The target was the cyanobacterial phycobilisome degradation protein NblA: MILIRDLVQKVLQAGYLSLEAEEQLRNLLQTKYDSEDLNAFMNLQQAAMSGFVKQQSREIRVKSQ

The starting binder was a nanobody (VHH): QVQLVESGGGLVQPGGSLRLSCAASGFTFGFNFINWVRQPPGKGLEWVSGIDLNFGYKTYADSVEGRFTIIRDNDKKMVYLQMTSLKTEDTAVYYCARYGGYLFADEFDHEGQGTQVTVSS

Folding the sequences together gives this model.
Amino acid sequence: MILIRDLVQKVLQAGYLSLEAEEQLRNLLQTKYDSEDLNAFMNLQQAAMSGFVKQQSREIRVKSQ
Amino acid sequence: QVQLVESGGGLVQPGGSLRLSCAASGFTFGFNFINWVRQPPGKGLEWVSGIDLNFGYKTYADSVEGRFTIIRDNDKKMVYLQMTSLKTEDTAVYYCARYGGYLFADEFDHEGQGTQVTVSS
């Protein structure tokens, strides 16, 4: 059982959110999570908004014809 | 089945205020976020604001921070977007949508027809 905070830590260190990790995060956010996990998600969201984390899903859309 | 229905749009002058409503049914465990996204004329979807239904934590895009307030009422199964200091740039069709915020905005599953907000003098 992986926690949102653990997933977020790995993604922030890599600077990259893969399709697999994104789907895993989507599923975890549909379960009950505590405030620490919510805060971790909010930090990841901010990092993606600022460009510190790149999203594979957004890269695919840019490269598609 | 979760259904989300937007309302409250209209024509307002710059500097004006509107309150949008998102009526939700079928709230269950597993739907922990509600978001507002908007589509300006001729542009793609832009995430505006989100709220976590479990703890009530709110997030806002930089472009609306300080002007918009997202509000939940779990008893009435409603989420609102209180908009103030409206600008012409806020003109868009506004949708409410499930899932967490900015990260999932490009694939938002908006289930309603949206509500038009037009800010014009």
């Amino acid at each position: 059982m992986i926690l949102i905070r653990d997933l977020v830590q790995k993604v922030l260190q890599a600077g990259y959110l893969s399709l697999e990790a994104e789907e895993q995060l989507r599923n975890l956010l549909q379960t009950k999570y505590d405030s620490e996990d919510l805060n971790a998600f909010m930090n990841l969201q901010q990092a993606a908004m600022s460009g510190f984390v790149k999203q594979q899903s957004r890269e695919i859309r840019v490269k598609s014809q | 089945q979760v259904q989300l229905v937007e309302s409250g749009g209209g024509l307002v002058q710059p500097g004006g205020s509107l309150r949008l409503s998102c009526a939700a049914s079928g709230f269950t465990f597993g739907f922990n976020f509600i978001n507002w996204v908007r589509q300006p004329p001729g542009k793609g979807l832009e995430w505006v604001s989100g709220i976590d239904l479990n703890f009530g934590y709110k997030t806002y895009a930089d472009s609306v921070e300080g002007r918009f307030t997202i509000i939940r009422d779990n008893d009435k199964k409603m989420v609102y977007l209180q908009m103030t200091s409206l600008k012409t740039e806020d003109t868009a069709v506004y949708y409410c949508a499930r899932y967490g915020g900015y990260l999932f905005a490009d694939e938002f599953d908006h289930e309603g027809q949206g509500t038009q907000v037009t800010v014009s003098s």

The site was mostly helical, with a nonpolar stretch (target Leu29, Leu38, Phe41, Met42 and Met49) bordered by a loop carrying Tyr33 and by Arg26, Arg58 and Arg61. Numbering is sequential along each chain and follows no antibody scheme. All structures and outcomes here were computed, and none was measured. Each trial mutated the best design so far, the incumbent, and was compared with it.

## Trial 1: Y102A

Y102A was predicted to be deleterious. Binder Tyr102, in CDR3, had rested against target Gln45, Ala48, Met49 and Arg58, with its backbone hydrogen-bonded to Gln45 and Arg58. The alanine variant could not be placed reliably, so lost ring packing is only a plausible explanation.

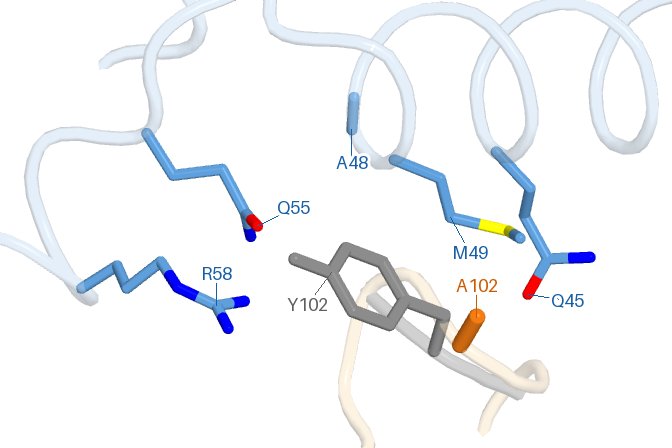
Y102A, with the old side chain in gray, the new one in orange, and target Gln45, Ala48, Met49, Gln55 and Arg58 in blue. In every panel, a dashed line is a polar contact in that particular model; the description keeps to bonds found in a majority of the models.

## Trial 2: D52E

D52E greatly improved predicted binding and was carried forward. In CDR2, binder Asp52 had hydrogen-bonded to target Tyr33 and touched Leu38. Glutamate kept both interactions and also packed against Tyr33. Its extra methylene probably gave the same charge a better reach while adding surface against the ring.

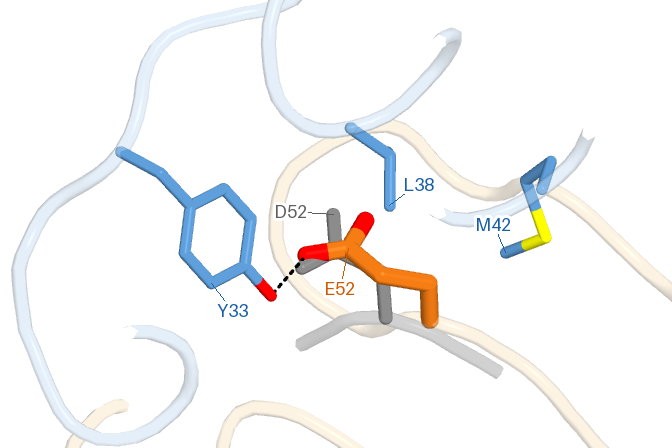
D52E beside target Tyr33, Leu38 and Met42.

## Trial 3: G100P

G100P was computed to be favorable and joined the incumbent. Binder Gly100 had made no consistent contact, whereas proline met target Leu29 and Phe41. Proline may have both filled a nonpolar gap and stiffened CDR3. CDR1 contacts changed too: binder Phe31 gained target Lys32 and Tyr33, binder Phe33 gained Met42, and binder Asn32 lost Leu29 and Tyr33.

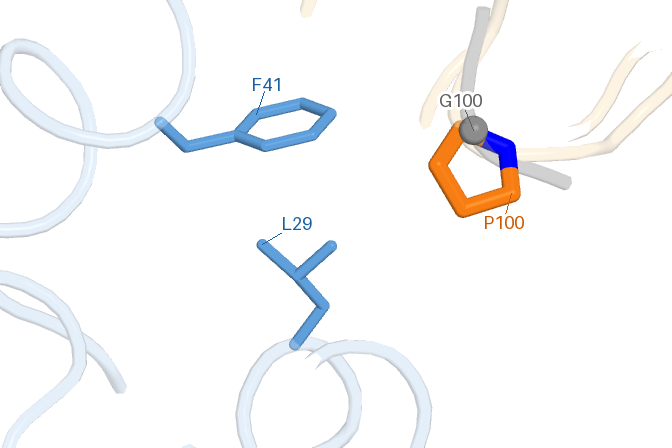
G100P with target Leu29 and Phe41.

## Trial 4: E52T

E52T sharply reduced predicted binding. No dependable pose emerged, so the new contacts were unknown. Threonine is short, branched and uncharged, and presumably could not reproduce the glutamate's hydrogen bond and packing with target Tyr33.

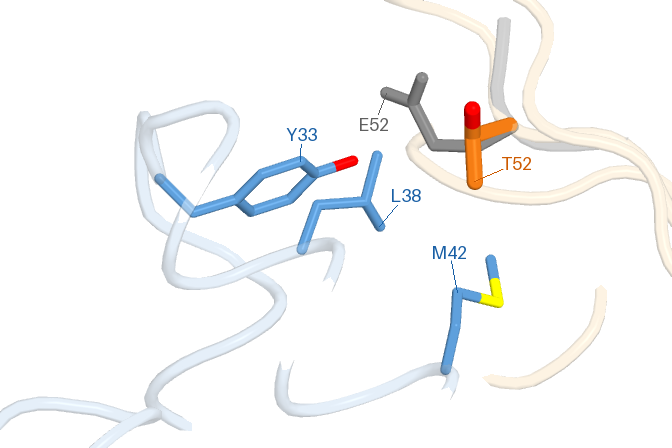
E52T, with the variant superimposed on the earlier design's pose, near target Tyr33, Leu38 and Met42.

## Trial 5: E52V

E52V was predicted to be strongly deleterious. Valine still touched target Leu38 but lost both interactions with Tyr33. Binder Phe33, Trp47 and Phe55 also lost contact with target Met42, Met49 and Tyr33, respectively. Nonpolar contact with Leu38 was apparently not enough to keep this face seated.

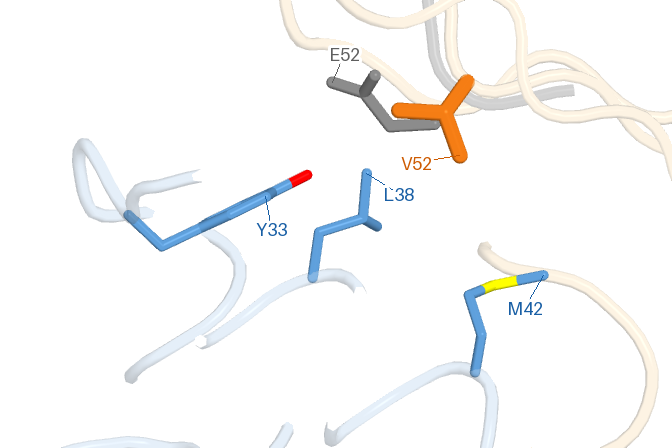
E52V and target Tyr33, Leu38 and Met42.

## Trial 6: P100A

Predicted binding fell with P100A. Alanine only grazed target Leu29, Phe41 and Gln45, where proline had packed against the first two. Since glycine had also fared worse than proline, the ring's bulk, its backbone restraint or both probably mattered.

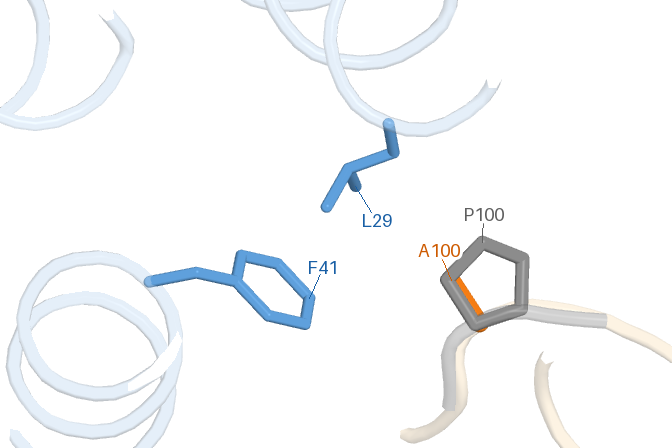
P100A next to target Leu29 and Phe41.

## Trial 7: E52D

The reversion E52D was computed to be highly unfavorable. Aspartate kept the hydrogen bond to target Tyr33 but no longer packed against it. Binder Phe31 lost target Lys32 and Tyr33, and binder Tyr57 lost Met42. New contacts from binder Asn32 to the target Leu29 backbone and from binder Leu103 to Leu17 did not compensate. With charge unchanged, side-chain length was the likely difference.

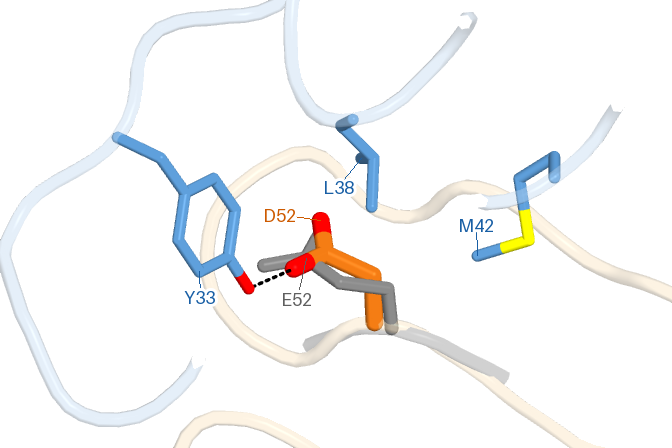
E52D alongside target Tyr33, Leu38 and Met42.

## Trial 8: F104L

F104L was predicted to be deleterious. Binder Phe104, in CDR3, had spanned target Glu22, Leu25, Arg26, Leu29 and Phe41. Leucine retained all but Leu29 and gained a backbone hydrogen bond to Arg26. Binder Leu103 also reached target Leu17, and binder Glu107 no longer sat near the like-charged target Glu22. A decline despite these apparent gains suggested that the broad ring, reaching Leu29, was worth more.

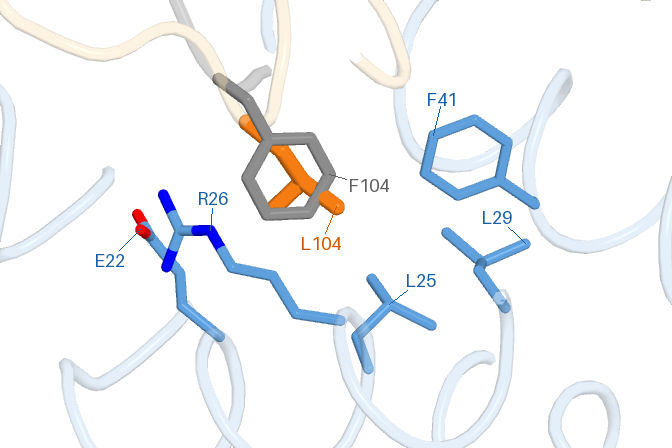
F104L among target Glu22, Leu25, Arg26, Leu29 and Phe41.

## Trial 9: F31Q/E107D

F31Q/E107D was predicted to be beneficial, and both mutations entered the incumbent. Binder Phe31 had leaned on target Lys32 and Tyr33. Glutamine kept the Tyr33 packing and hydrogen-bonded to the backbone of target Leu29, Thr31 and Tyr33. An amide suits exposed backbone because it can both donate and accept hydrogen bonds.

In CDR3, Asp107 preserved the salt bridge to target Arg26 without glutamate's close approach to Glu22. Either mutation could have helped, and neither was tested alone.

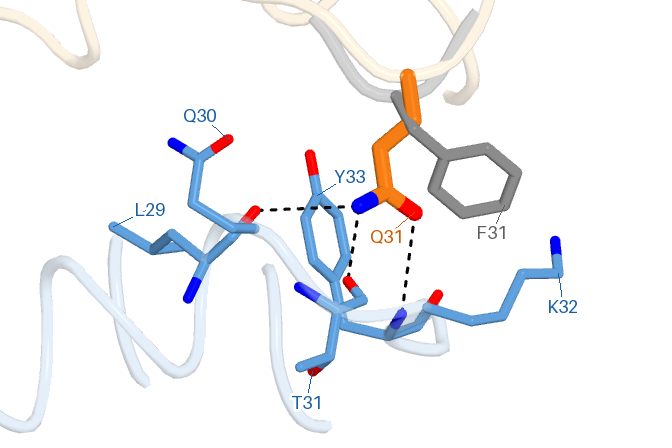
F31Q beside target Leu29, Gln30, Thr31, Lys32 and Tyr33.

## Trial 10: L103Q

With L103Q, predicted binding was greatly reduced. Binder Leu103 had nestled against target Phe41, Leu44, Gln45 and Gln55, with a backbone hydrogen bond to Gln55. The variant's pose was uncertain, but burying a polar amide beside Phe41 and Leu44 would likely be costly.

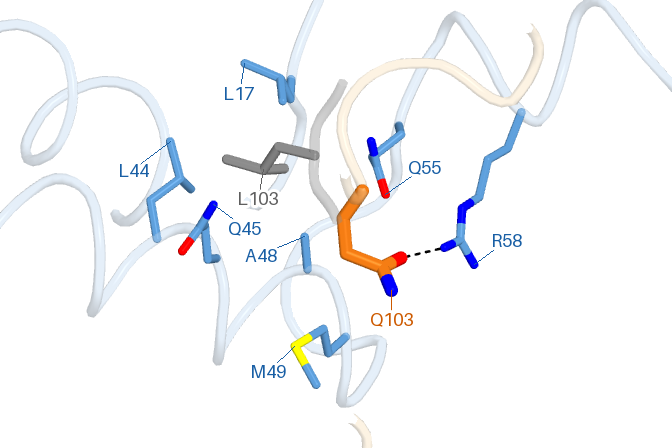
L103Q with surrounding target residues, including Leu17, Leu44, Gln45 and Gln55.

## Trial 11: Y57V

Y57V was predicted to be about neutral, and the incumbent kept tyrosine. Binder Tyr57, in CDR2, had covered target Leu38, Asn39 and Met42, and valine gave up only Asn39. The two nonpolar contacts seemed to supply most of this position's contribution.

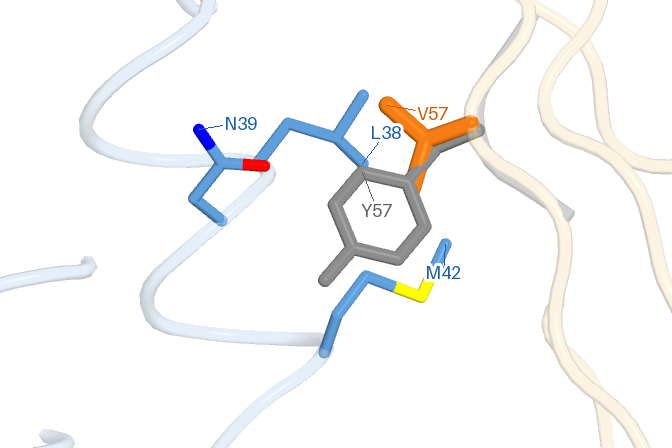
Y57V near target Leu38, Asn39 and Met42.

## Trial 12: Y102L

Y102L was computed to be strongly unfavorable. Leucine kept both backbone hydrogen bonds and the packing with target Gln45 and Met49, but lost packing with Ala48 and Arg58. Elsewhere, binder Glu52 stopped packing against target Tyr33, and binder Pro100 against Phe41. Together with Y102A, this suggested a need for a large, flat side chain.

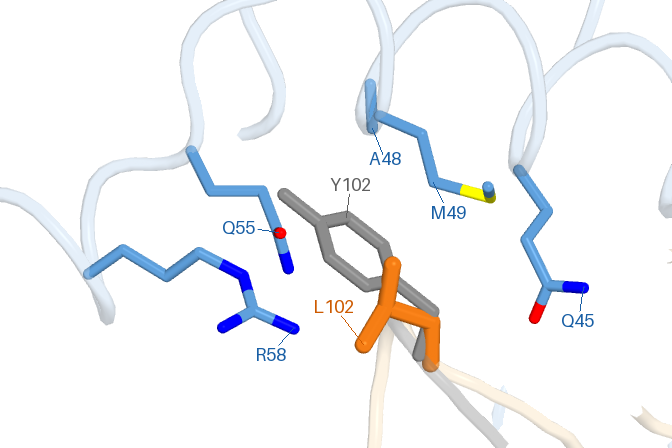
Y102L with target Gln45, Ala48, Met49, Gln55 and Arg58.

## Trial 13: D106T

D106T reduced predicted binding. Binder Asp106, in CDR3, had formed a salt bridge with target Arg61. Threonine still touched that arginine but could not pair with its charge, which probably accounted for the loss.

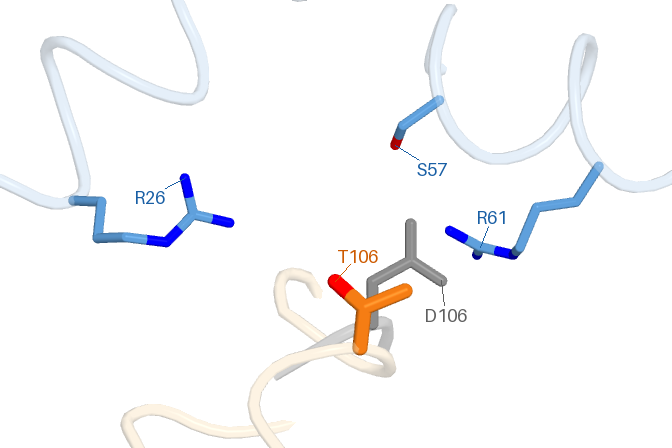
D106T and target Arg26, Ser57 and Arg61.

## Trial 14: L103Y/D106Q

L103Y/D106Q was predicted to be highly deleterious. The model gave no trustworthy placement for the variant. Tyrosine may have been too bulky for the leucine's place by target Phe41 and Leu44, and glutamine lacked the charge for the Arg61 salt bridge. The two effects could not be separated.

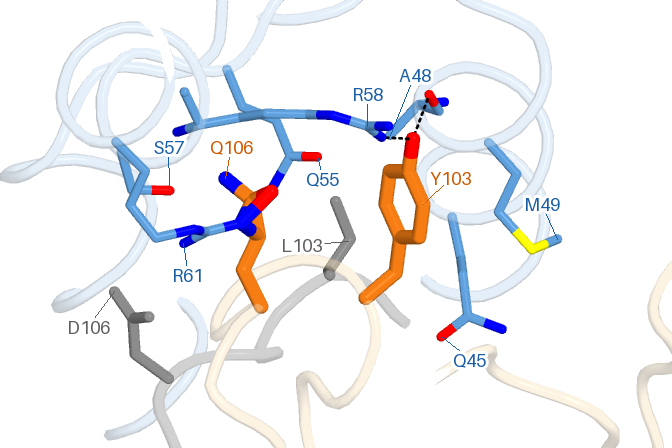
L103Y/D106Q with nearby target residues, including Gln45, Gln55, Arg58 and Arg61.

## Trial 15: Q31I/D107E

Q31I/D107E was computed to be unfavorable. Binder Ile31 made no lasting contact, giving up glutamine's hydrogen bonds to the target backbone, while Glu107 kept the salt bridge to target Arg26. Binder Asn32 regained target Leu29 and Tyr33, and binder Phe33 lost Met42. The contacts pointed toward position 31, though the paired change left that unproven.

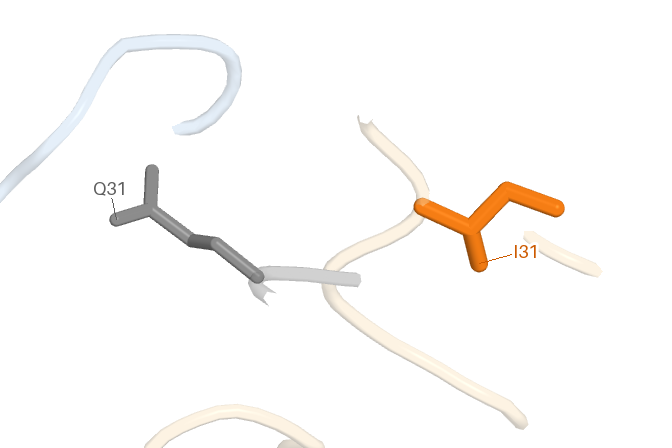
Q31I, with the old binder superimposed on the new pose and no target residue close enough to draw.

## Trial 16: Q31I/G101S

Predicted binding dropped steeply with Q31I/G101S. Binder Ile31 again disengaged, with the same changes at binder Asn32 and Phe33. In CDR3, Gly101 had only brushed target Gln45, and now both Ser101 and binder Thr59 hydrogen-bonded to it, while Pro100 lost target Phe41. Serine may have disturbed a loop shape that glycine allowed, but it was never tested alone.

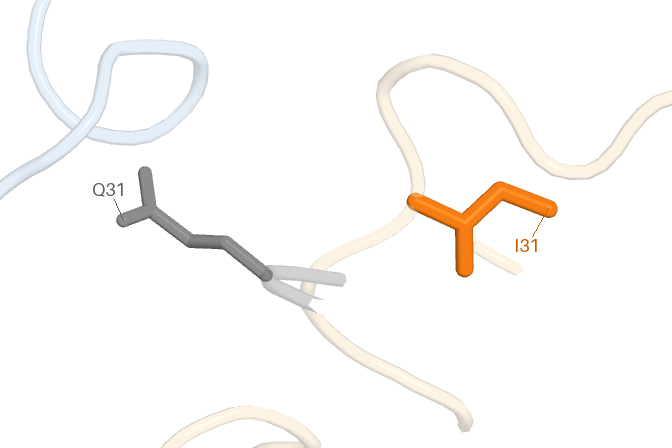
Q31I in the Q31I/G101S variant, with the old binder overlaid on the new pose and no target residue near enough to show.

## The best design and what the target favored

The best design came from trial 9 and carried F31Q/D52E/G100P/E107D. Its interface was modelled with confidence, and its predicted binding was greatly improved over the start.

Its sequence was: QVQLVESGGGLVQPGGSLRLSCAASGFTFGQNFINWVRQPPGKGLEWVSGIELNFGYKTYADSVEGRFTIIRDNDKKMVYLQMTSLKTEDTAVYYCARYPGYLFADDFDHEGQGTQVTVSS

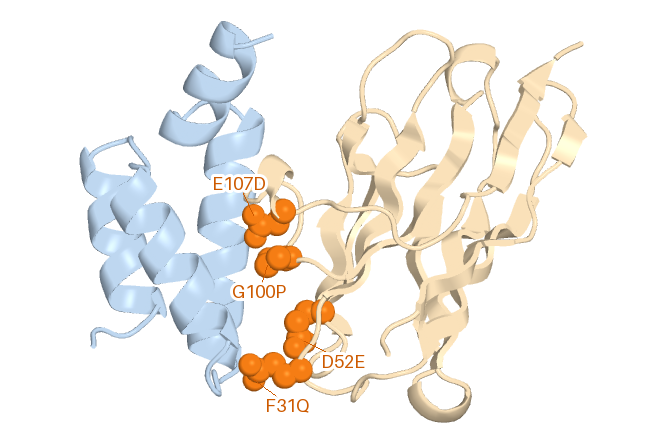
The whole final complex, with the target in pale blue, the binder in pale orange and the side chains that differ from the start as orange spheres.

The predictions favored a CDR3 that covered the target's nonpolar helical face with closely fitting side chains. That meant proline at 100 against Leu29 and Phe41, leucine at 103 by Phe41 and Leu44, and aromatic rings at 102 (toward Ala48 and Arg58) and 104 (across Leu25, Leu29 and Phe41). Binder Phe33, Trp47 and Phe55 added packing but were never varied, while position 57 accepted valine about as well as tyrosine.

Around that core, they favored glutamate at 52, long enough to both hydrogen-bond to and pack against target Tyr33, and an acid at 106 facing Arg61. Glutamine at 31 for the target backbone, aspartate at 107 for Arg26 and glycine at 101 were supported only by paired mutations.

They disfavored shorter side chains at 52, aliphatic replacements for the aromatic rings at 102 and 104, a polar amide at 103 and loss of charge at 106. Variants that gained a hydrogen bond while giving up packing against target Leu29 or Phe41 were also predicted to bind less well.